# Nanobody variants against zebrafish beta-2-microglobulin

The target is beta-2-microglobulin from zebrafish (Danio rerio), the small subunit of MHC class I molecules. The site is a stretch of strands and loops, and the binder is a nanobody (VHH).

Target sequence: KVSTPKVHVYSHFPGEYGKPNTLICYVSSFHPPDISIELLKNGQVMSDTKQTDLAFEKGWQFHLTKSVAFTPEKGDEYTCSVRHMKETKKFSWEPNM

Starting nanobody: EVQLVESGGGVVQPGGSLRLSCAASGFTGSIALDYWYRQAAGIERELIAAILSSGETRYVDSVKGRFTISRDNSENTMYLQMNSLRAEDTGLYYCATLPLGYSGERKSYWGQGTLVTVSS

The predicted pose of the binder on its target:
Amino acid sequence: KVSTPKVHVYSHFPGEYGKPNTLICYVSSFHPPDISIELLKNGQVMSDTKQTDLAFEKGWQFHLTKSVAFTPEKGDEYTCSVRHMKETKKFSWEPNM
Amino acid sequence: EVQLVESGGGVVQPGGSLRLSCAASGFTGSIALDYWYRQAAGIERELIAAILSSGETRYVDSVKGRFTISRDNSENTMYLQMNSLRAEDTGLYYCATLPLGYSGERKSYWGQGTLVTVSS
Repeated sequence: KVSTPKVHVYSHFPGEYGKPNTLICYVSSFHPPDISIELLKNGQVMSDTKQTDLAFEKGWQFHLTKSVAFTPEKGDEYTCSVRHMKETKKFSWEPNM
Repeated sequence: EVQLVESGGGVVQPGGSLRLSCAASGFTGSIALDYWYRQAAGIERELIAAILSSGETRYVDSVKGRFTISRDNSENTMYLQMNSLRAEDTGLYYCATLPLGYSGERKSYWGQGTLVTVSS
């Protein structure tokens, strides 16, 4: 019955340094709905994030999106840290887009 | 402190109906998800019904068409209307609640359960 989240980290616009953008972490296909999602800049939790309401996918699986406004700079690392069922996995944003 | 209290369990004949209630207190804000689990003897707890803040519902196949989950947000109370009960529905029924609007972590809160016995 447990389903491990699928995680996609991307930006709203192509990842151009110095330009205002939105960092997005889409977390899907998970069960149970207990979950923690954090957006990190250089390992530190970013402020003023927004998270969607829980929504059903198909069956008993859920999805959520967490996002934050940001202006990426060269040398900064952005990650989405997802904790589900006492396991934490981190997913890096790739600014080549 | 968040507290959940189930009620409405009891003994009923096959084909009968019961309405379970789950009263929630101690929340600030509103509820993102309410759901019911049941546990029969010797079996792991099974998620049987859920209702999101949007009003969207989901049911396990064995109860579809017979059970209806609903919520009264003004009373912070969730219900499970159980119709056409079968012996297989016998078990301990738990409600659970996931608060809406947290900044990073979603944690479910659980009740103590209410017993439903379906016997002739």

On the target, P33, L54, F56, W60 and F62 offer nonpolar surface, while D34, S36, Q51, K66 and R83 supply polar and charged groups. Numbering is sequential along each chain and follows no antibody scheme.

Every structure and binding effect described here is computed, and none is measured. Each mutant is compared with the parent sequence, meaning the best design up to that point.

## CDR2 and the target's aromatic patch

What does L52→M do in the binder's CDR2?

Predicted binding is essentially unchanged, and the parent sequence stays. Methionine keeps leucine's contacts with target L54, A55 and F56 and also reaches F62. In CDR3, however, binder E105 loses its salt bridge to target R83, and binder R106 loses its hold on target I35 and L54. The gain and the losses may offset each other.

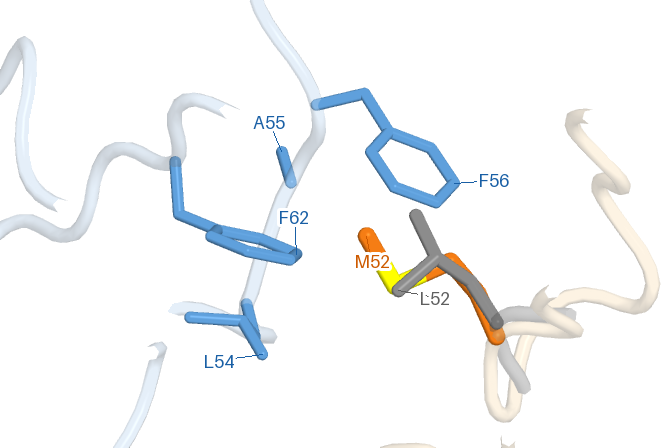
L52→M beside target L54, A55, F56 and F62, with the old side chain in gray, the new one in orange and target residues in blue. Throughout, dashed lines are the polar contacts of just the one model drawn; the discussion ignores those that don't recur across predictions.

How does R58→N, further along CDR2, fare?

The calculation rates it about level, so arginine stays. Like arginine, asparagine lies against target F56 and W60 and hydrogen-bonds to the backbone of G59. This suggests that a positive charge is not essential here.

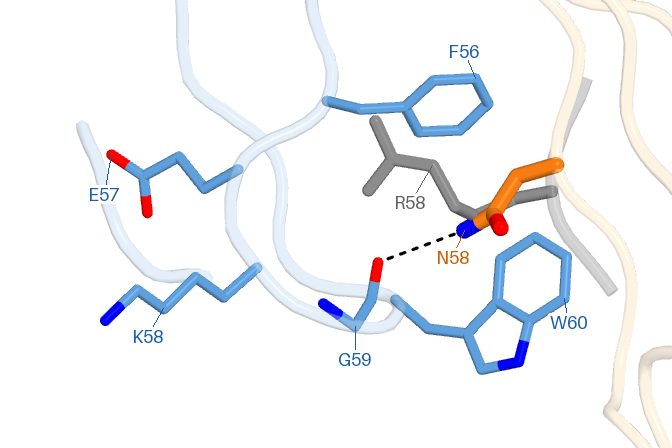
R58→N with target F56, E57, K58, G59 and W60.

## CDR1 and CDR3 around target L54

What follows from L33→Y in CDR1?

Predicted binding is probably reduced, and leucine is kept. Leucine rests against target P33, L54 and F62. Tyrosine still touches L54 and hydrogen-bonds to its backbone, but gives up P33 and F62, while binder R106 loses its backbone bond to target I35. A rigid ring with a polar tip may fit this nonpolar patch poorly.

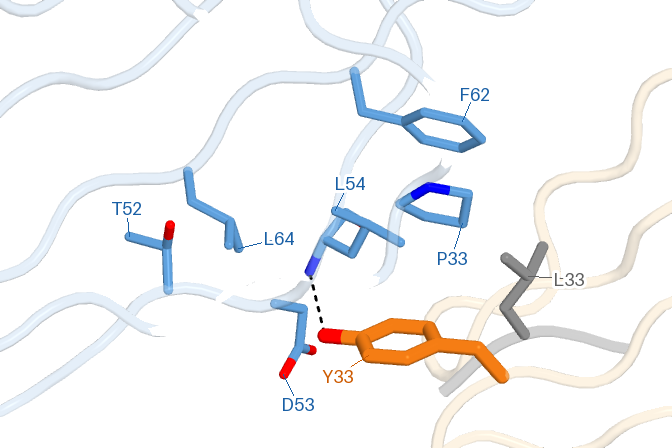
L33→Y among target P33, T52, D53, L54, F62 and L64.

Does Y102→R in CDR3 make a difference?

It leaves predicted binding about the same and is not carried forward. Tyrosine only grazes target Q51, and arginine only grazes T49, so the position seems peripheral. Nearby, binder E105 trades its salt bridge with target R83 for a hydrogen bond to S36.

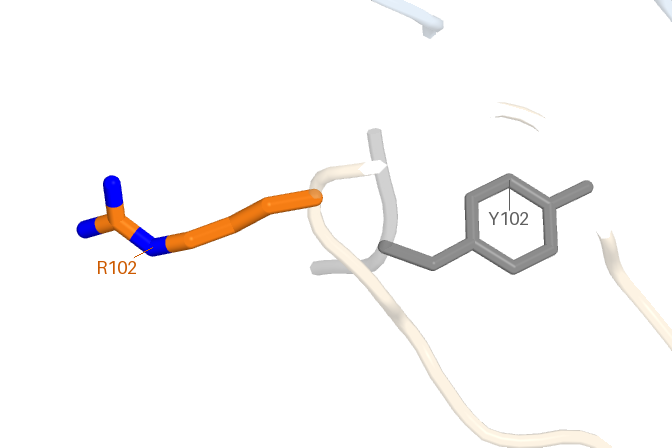
Y102→R, with the old binder laid onto the new pose and no target residue near enough to draw.

What about L100→H in the same loop?

This mutant is probably disfavored, and the parent sequence stands. Histidine makes a hydrogen bond to target D53, which leucine hardly reaches. The binder's framework also gains contacts with target K1, H31 and D34, but binder L33 comes away from target P33, L54 and F62. That lost nonpolar contact may outweigh the gains.

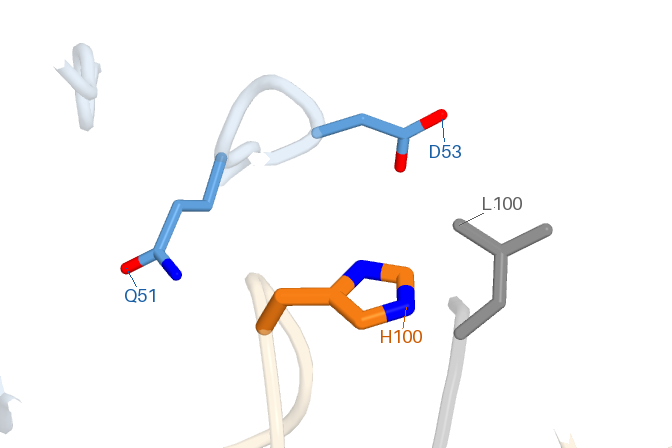
L100→H near target Q51 and D53, with the old binder laid onto the new pose.

How does the calculation treat L33→M in CDR1?

Predicted binding is improved, and this mutant becomes the parent sequence. Methionine touches the same target residues as leucine: P33, L54 and F62. Elsewhere, binder L98 meets target D34 and binder Y102 meets target Q51, while binder R106 loses target L54, L64 and its backbone bond to I35. A flexible, unbranched chain may settle into the patch more easily, though the contacts alone do not explain the gain.

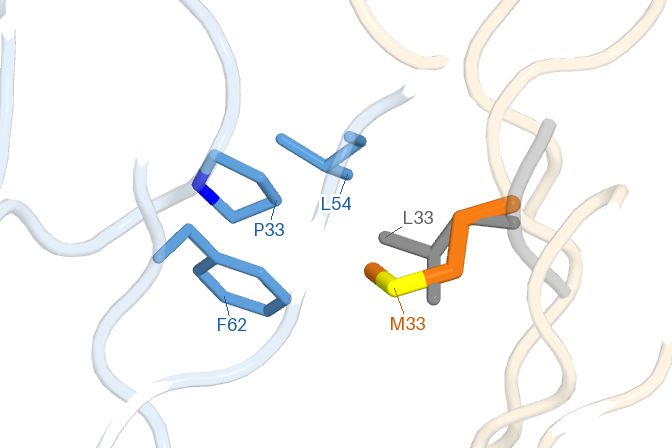
L33→M with target P33, L54 and F62.

## CDR3 near target S36, and CDR2 near G59

What is the effect of R106→V in CDR3?

It is favored by the calculation and joins M33 in the parent sequence. The arginine it replaces lies against target I35 with no salt bridge, and valine lies against S36 instead. A plausible reading is that a long, charged side chain is costly to hold at the interface without a partner for its charge.

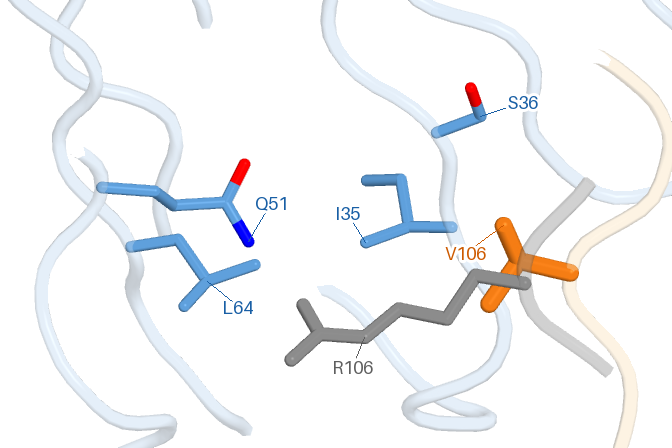
R106→V with target I35, S36, Q51 and L64.

And S103→N, a little earlier in CDR3?

Predicted binding is reduced, so serine stays. Serine brushes target S36 and E38, and asparagine brushes only E38, which explains little. The cost may be indirect: binder K107 comes close to the similarly charged target R83, and binder Y102 leaves target Q51.

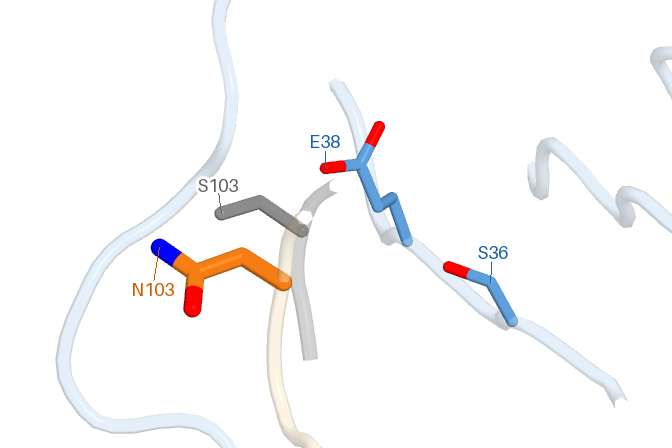
S103→N beside target S36 and E38.

What does R58→N do alongside M33 and V106?

Here the calculation disfavors it, and arginine is retained. Asparagine preserves the contacts with target F56, W60 and G59, but lacks the hydrogen bond that arginine now makes to the E57 backbone. Binder M33 also loses target P33, and binder Y102 loses target Q51. Since the same substitution is neutral in the starting design, these distant losses may be what matters.

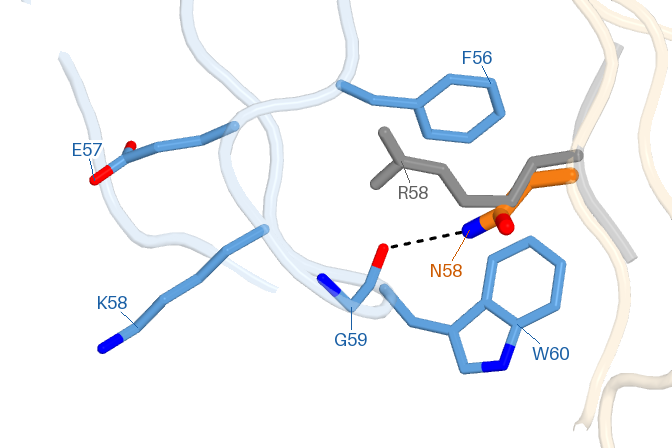
R58→N with the target segment from F56 to W60.

Where does V106→L take the design?

Predicted binding is greatly improved, and L106 enters the parent sequence. Where valine touches target S36, leucine reaches L54, and its backbone hydrogen-bonds to the backbone of I35. Its neighbors engage too: the backbones of binder S103 and G104 bond to target K66 and Q51, respectively, and binder E105 meets target S36. The longer nonpolar side chain appears to seat this whole stretch of CDR3.

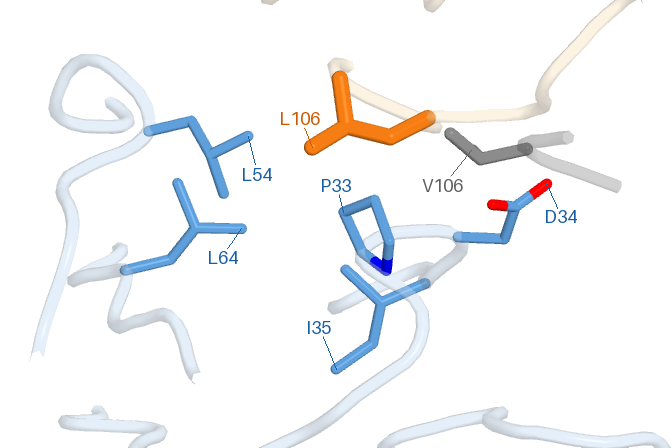
V106→L among target P33, D34, I35, L54 and L64, with the old binder laid onto the new pose.

How does L106→Y compare?

Tyrosine reduces predicted binding, and leucine stays. It keeps the backbone bond to target I35 and the contact with L54, and adds L64. Yet binder L52 loses target L54 and A55, and binder L98 loses target D34. The larger ring may win its extra contact by displacing other parts of the binder.

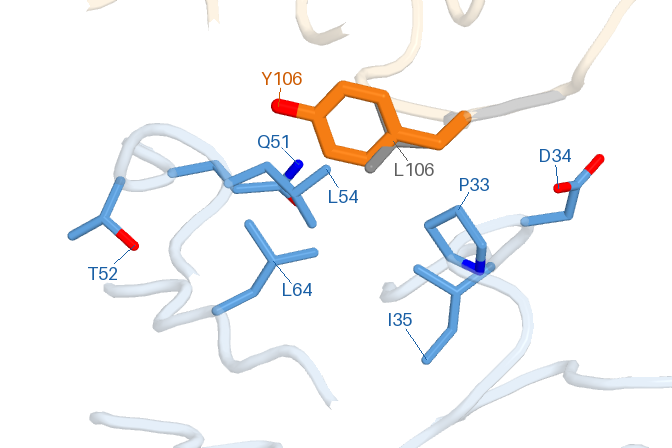
L106→Y with target P33, D34, I35, Q51, T52, L54 and L64.

What happens with S108→H, near the end of CDR3?

The mutant is disfavored and set aside. Both residues hydrogen-bond to target D34 through backbone and side chain. Histidine also presses against D34, while binder L98 loses its own contact with that residue. The ring may crowd a spot where serine already supplies the polar bonds.

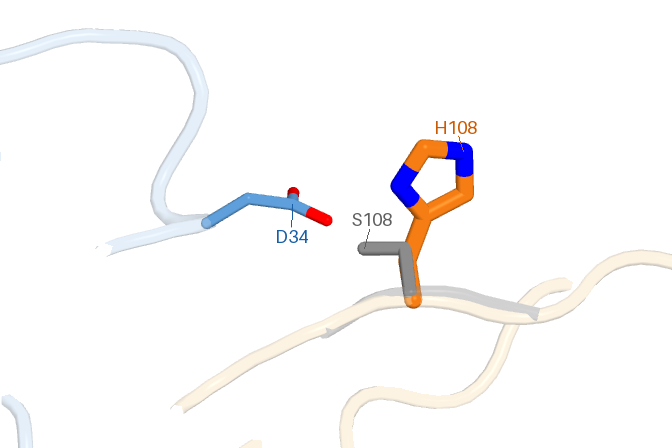
S108→H beside target D34.

## CDR2 and CDR3 along target Q51 to W60

How does R58→N behave alongside M33 and L106?

Predicted binding is about unchanged, and the parent sequence keeps arginine. Asparagine gives up the bond to the target's E57 backbone but holds F56, W60 and G59, and nothing is lost elsewhere. The E57 bond therefore looks dispensable, and the effect of this substitution seems to depend on the rest of the binder.

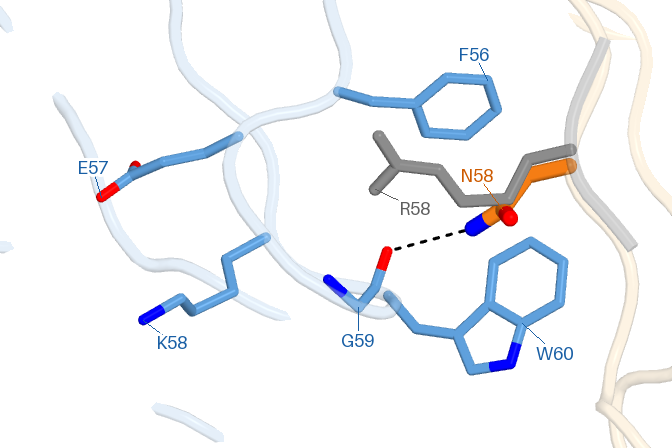
R58→N beside target F56, E57, K58, G59 and W60.

What comes of S53→Y in CDR2?

The calculation shows no clear preference, so serine remains. Either side chain only skims target D53, although binder L106 gains a contact with target I35 in the mutant. The added bulk apparently finds little surface to use.

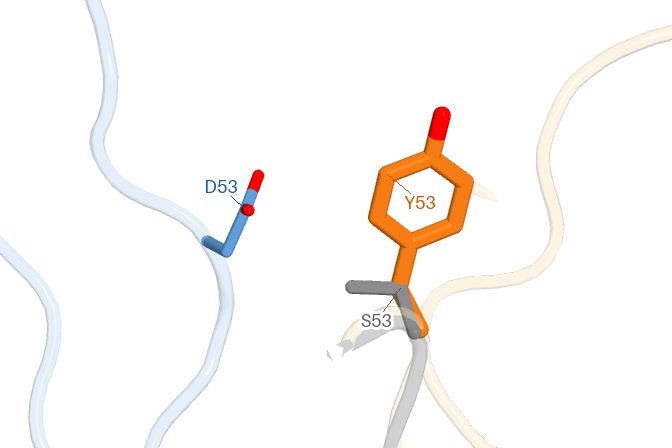
S53→Y near target D53.

What does R58→I do in the same loop?

Predicted binding is reduced, and the substitution is dropped. Isoleucine still touches target F56 and W60, but its side chain cannot hydrogen-bond to the backbone of E57 or G59. Binder A50 also loses target F56, and binder L52 loses target L54 and A55. Arginine and asparagine both bond to G59, so that link may help hold CDR2 in place.

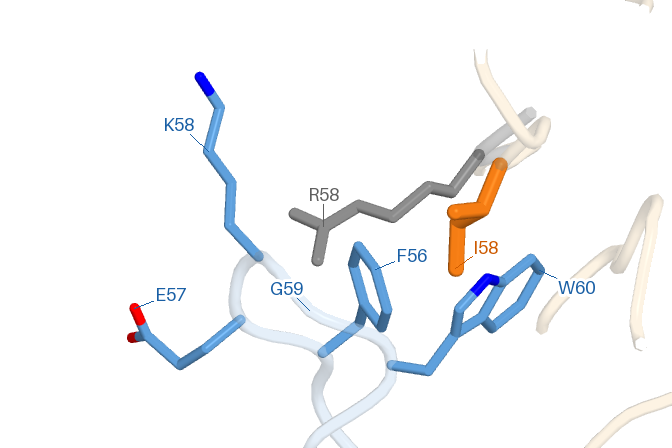
R58→I with target F56, E57, K58, G59 and W60.

How does G104→S in CDR3 turn out?

It is disfavored by the calculation, and glycine stays. Serine makes hydrogen bonds to target S36 and E38 in place of glycine's backbone bond to Q51. Binder S103 loses its bond to target K66, and binder L106 loses target L54. Glycine may permit a loop shape that serine disturbs.

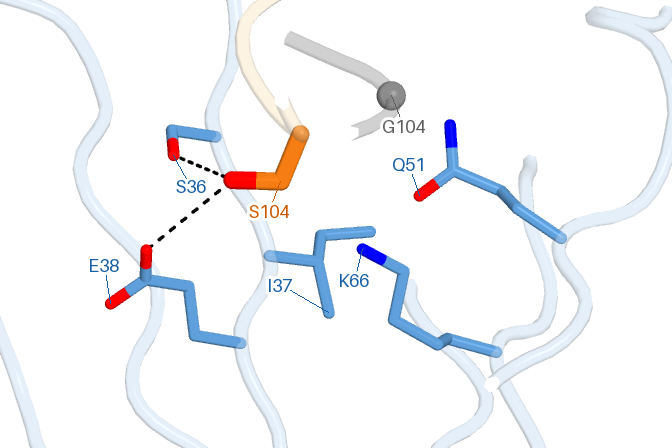
G104→S among target S36, I37, E38, Q51 and K66.

## The interface as a whole

Which design ranks highest?

It is L33→M/R106→L, with the leucine reached by way of valine. Its predicted binding is greatly improved over the start, and its interface is modelled with confidence.

Final nanobody: EVQLVESGGGVVQPGGSLRLSCAASGFTGSIAMDYWYRQAAGIERELIAAILSSGETRYVDSVKGRFTISRDNSENTMYLQMNSLRAEDTGLYYCATLPLGYSGELKSYWGQGTLVTVSS

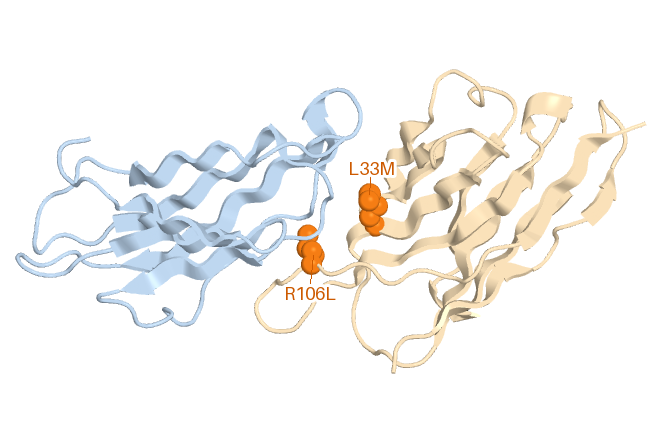
The whole final complex, with the target in pale blue, the binder in pale orange and the side chains that differ from the start as orange spheres.

What does this target want from a binder?

The predictions favor medium-sized, nonaromatic, nonpolar side chains around target L54. At binder position 33, methionine does best, covering target P33, L54 and F62. At binder position 106, leucine ranks above arginine, valine and tyrosine, combining contact with target L54 and a backbone bond to I35.

In the favored design, binder L47, A50, L52, E56 and R58 together cover target F56 and W60. Binder position 58 seems to need a side chain that can hydrogen-bond to the target's G59 backbone, with arginine more dependable than asparagine. In CDR3, the calculation prefers the small S103, G104 and S108, which bond to target K66, Q51 and D34, respectively. Binder L98 rests on target P33 and D34, and binder E105 pairs with target R83, though neither is varied here.

The predictions argue against tyrosine at binder position 106 and probably at 33, isoleucine at 58, the larger residues tried at 103, 104 and 108, and probably histidine at 100. The substitutions tried at 52, 53 and 102 make little difference. Several disfavored mutants gain a local contact while losing others elsewhere, so a new contact is best judged by what happens across the whole interface.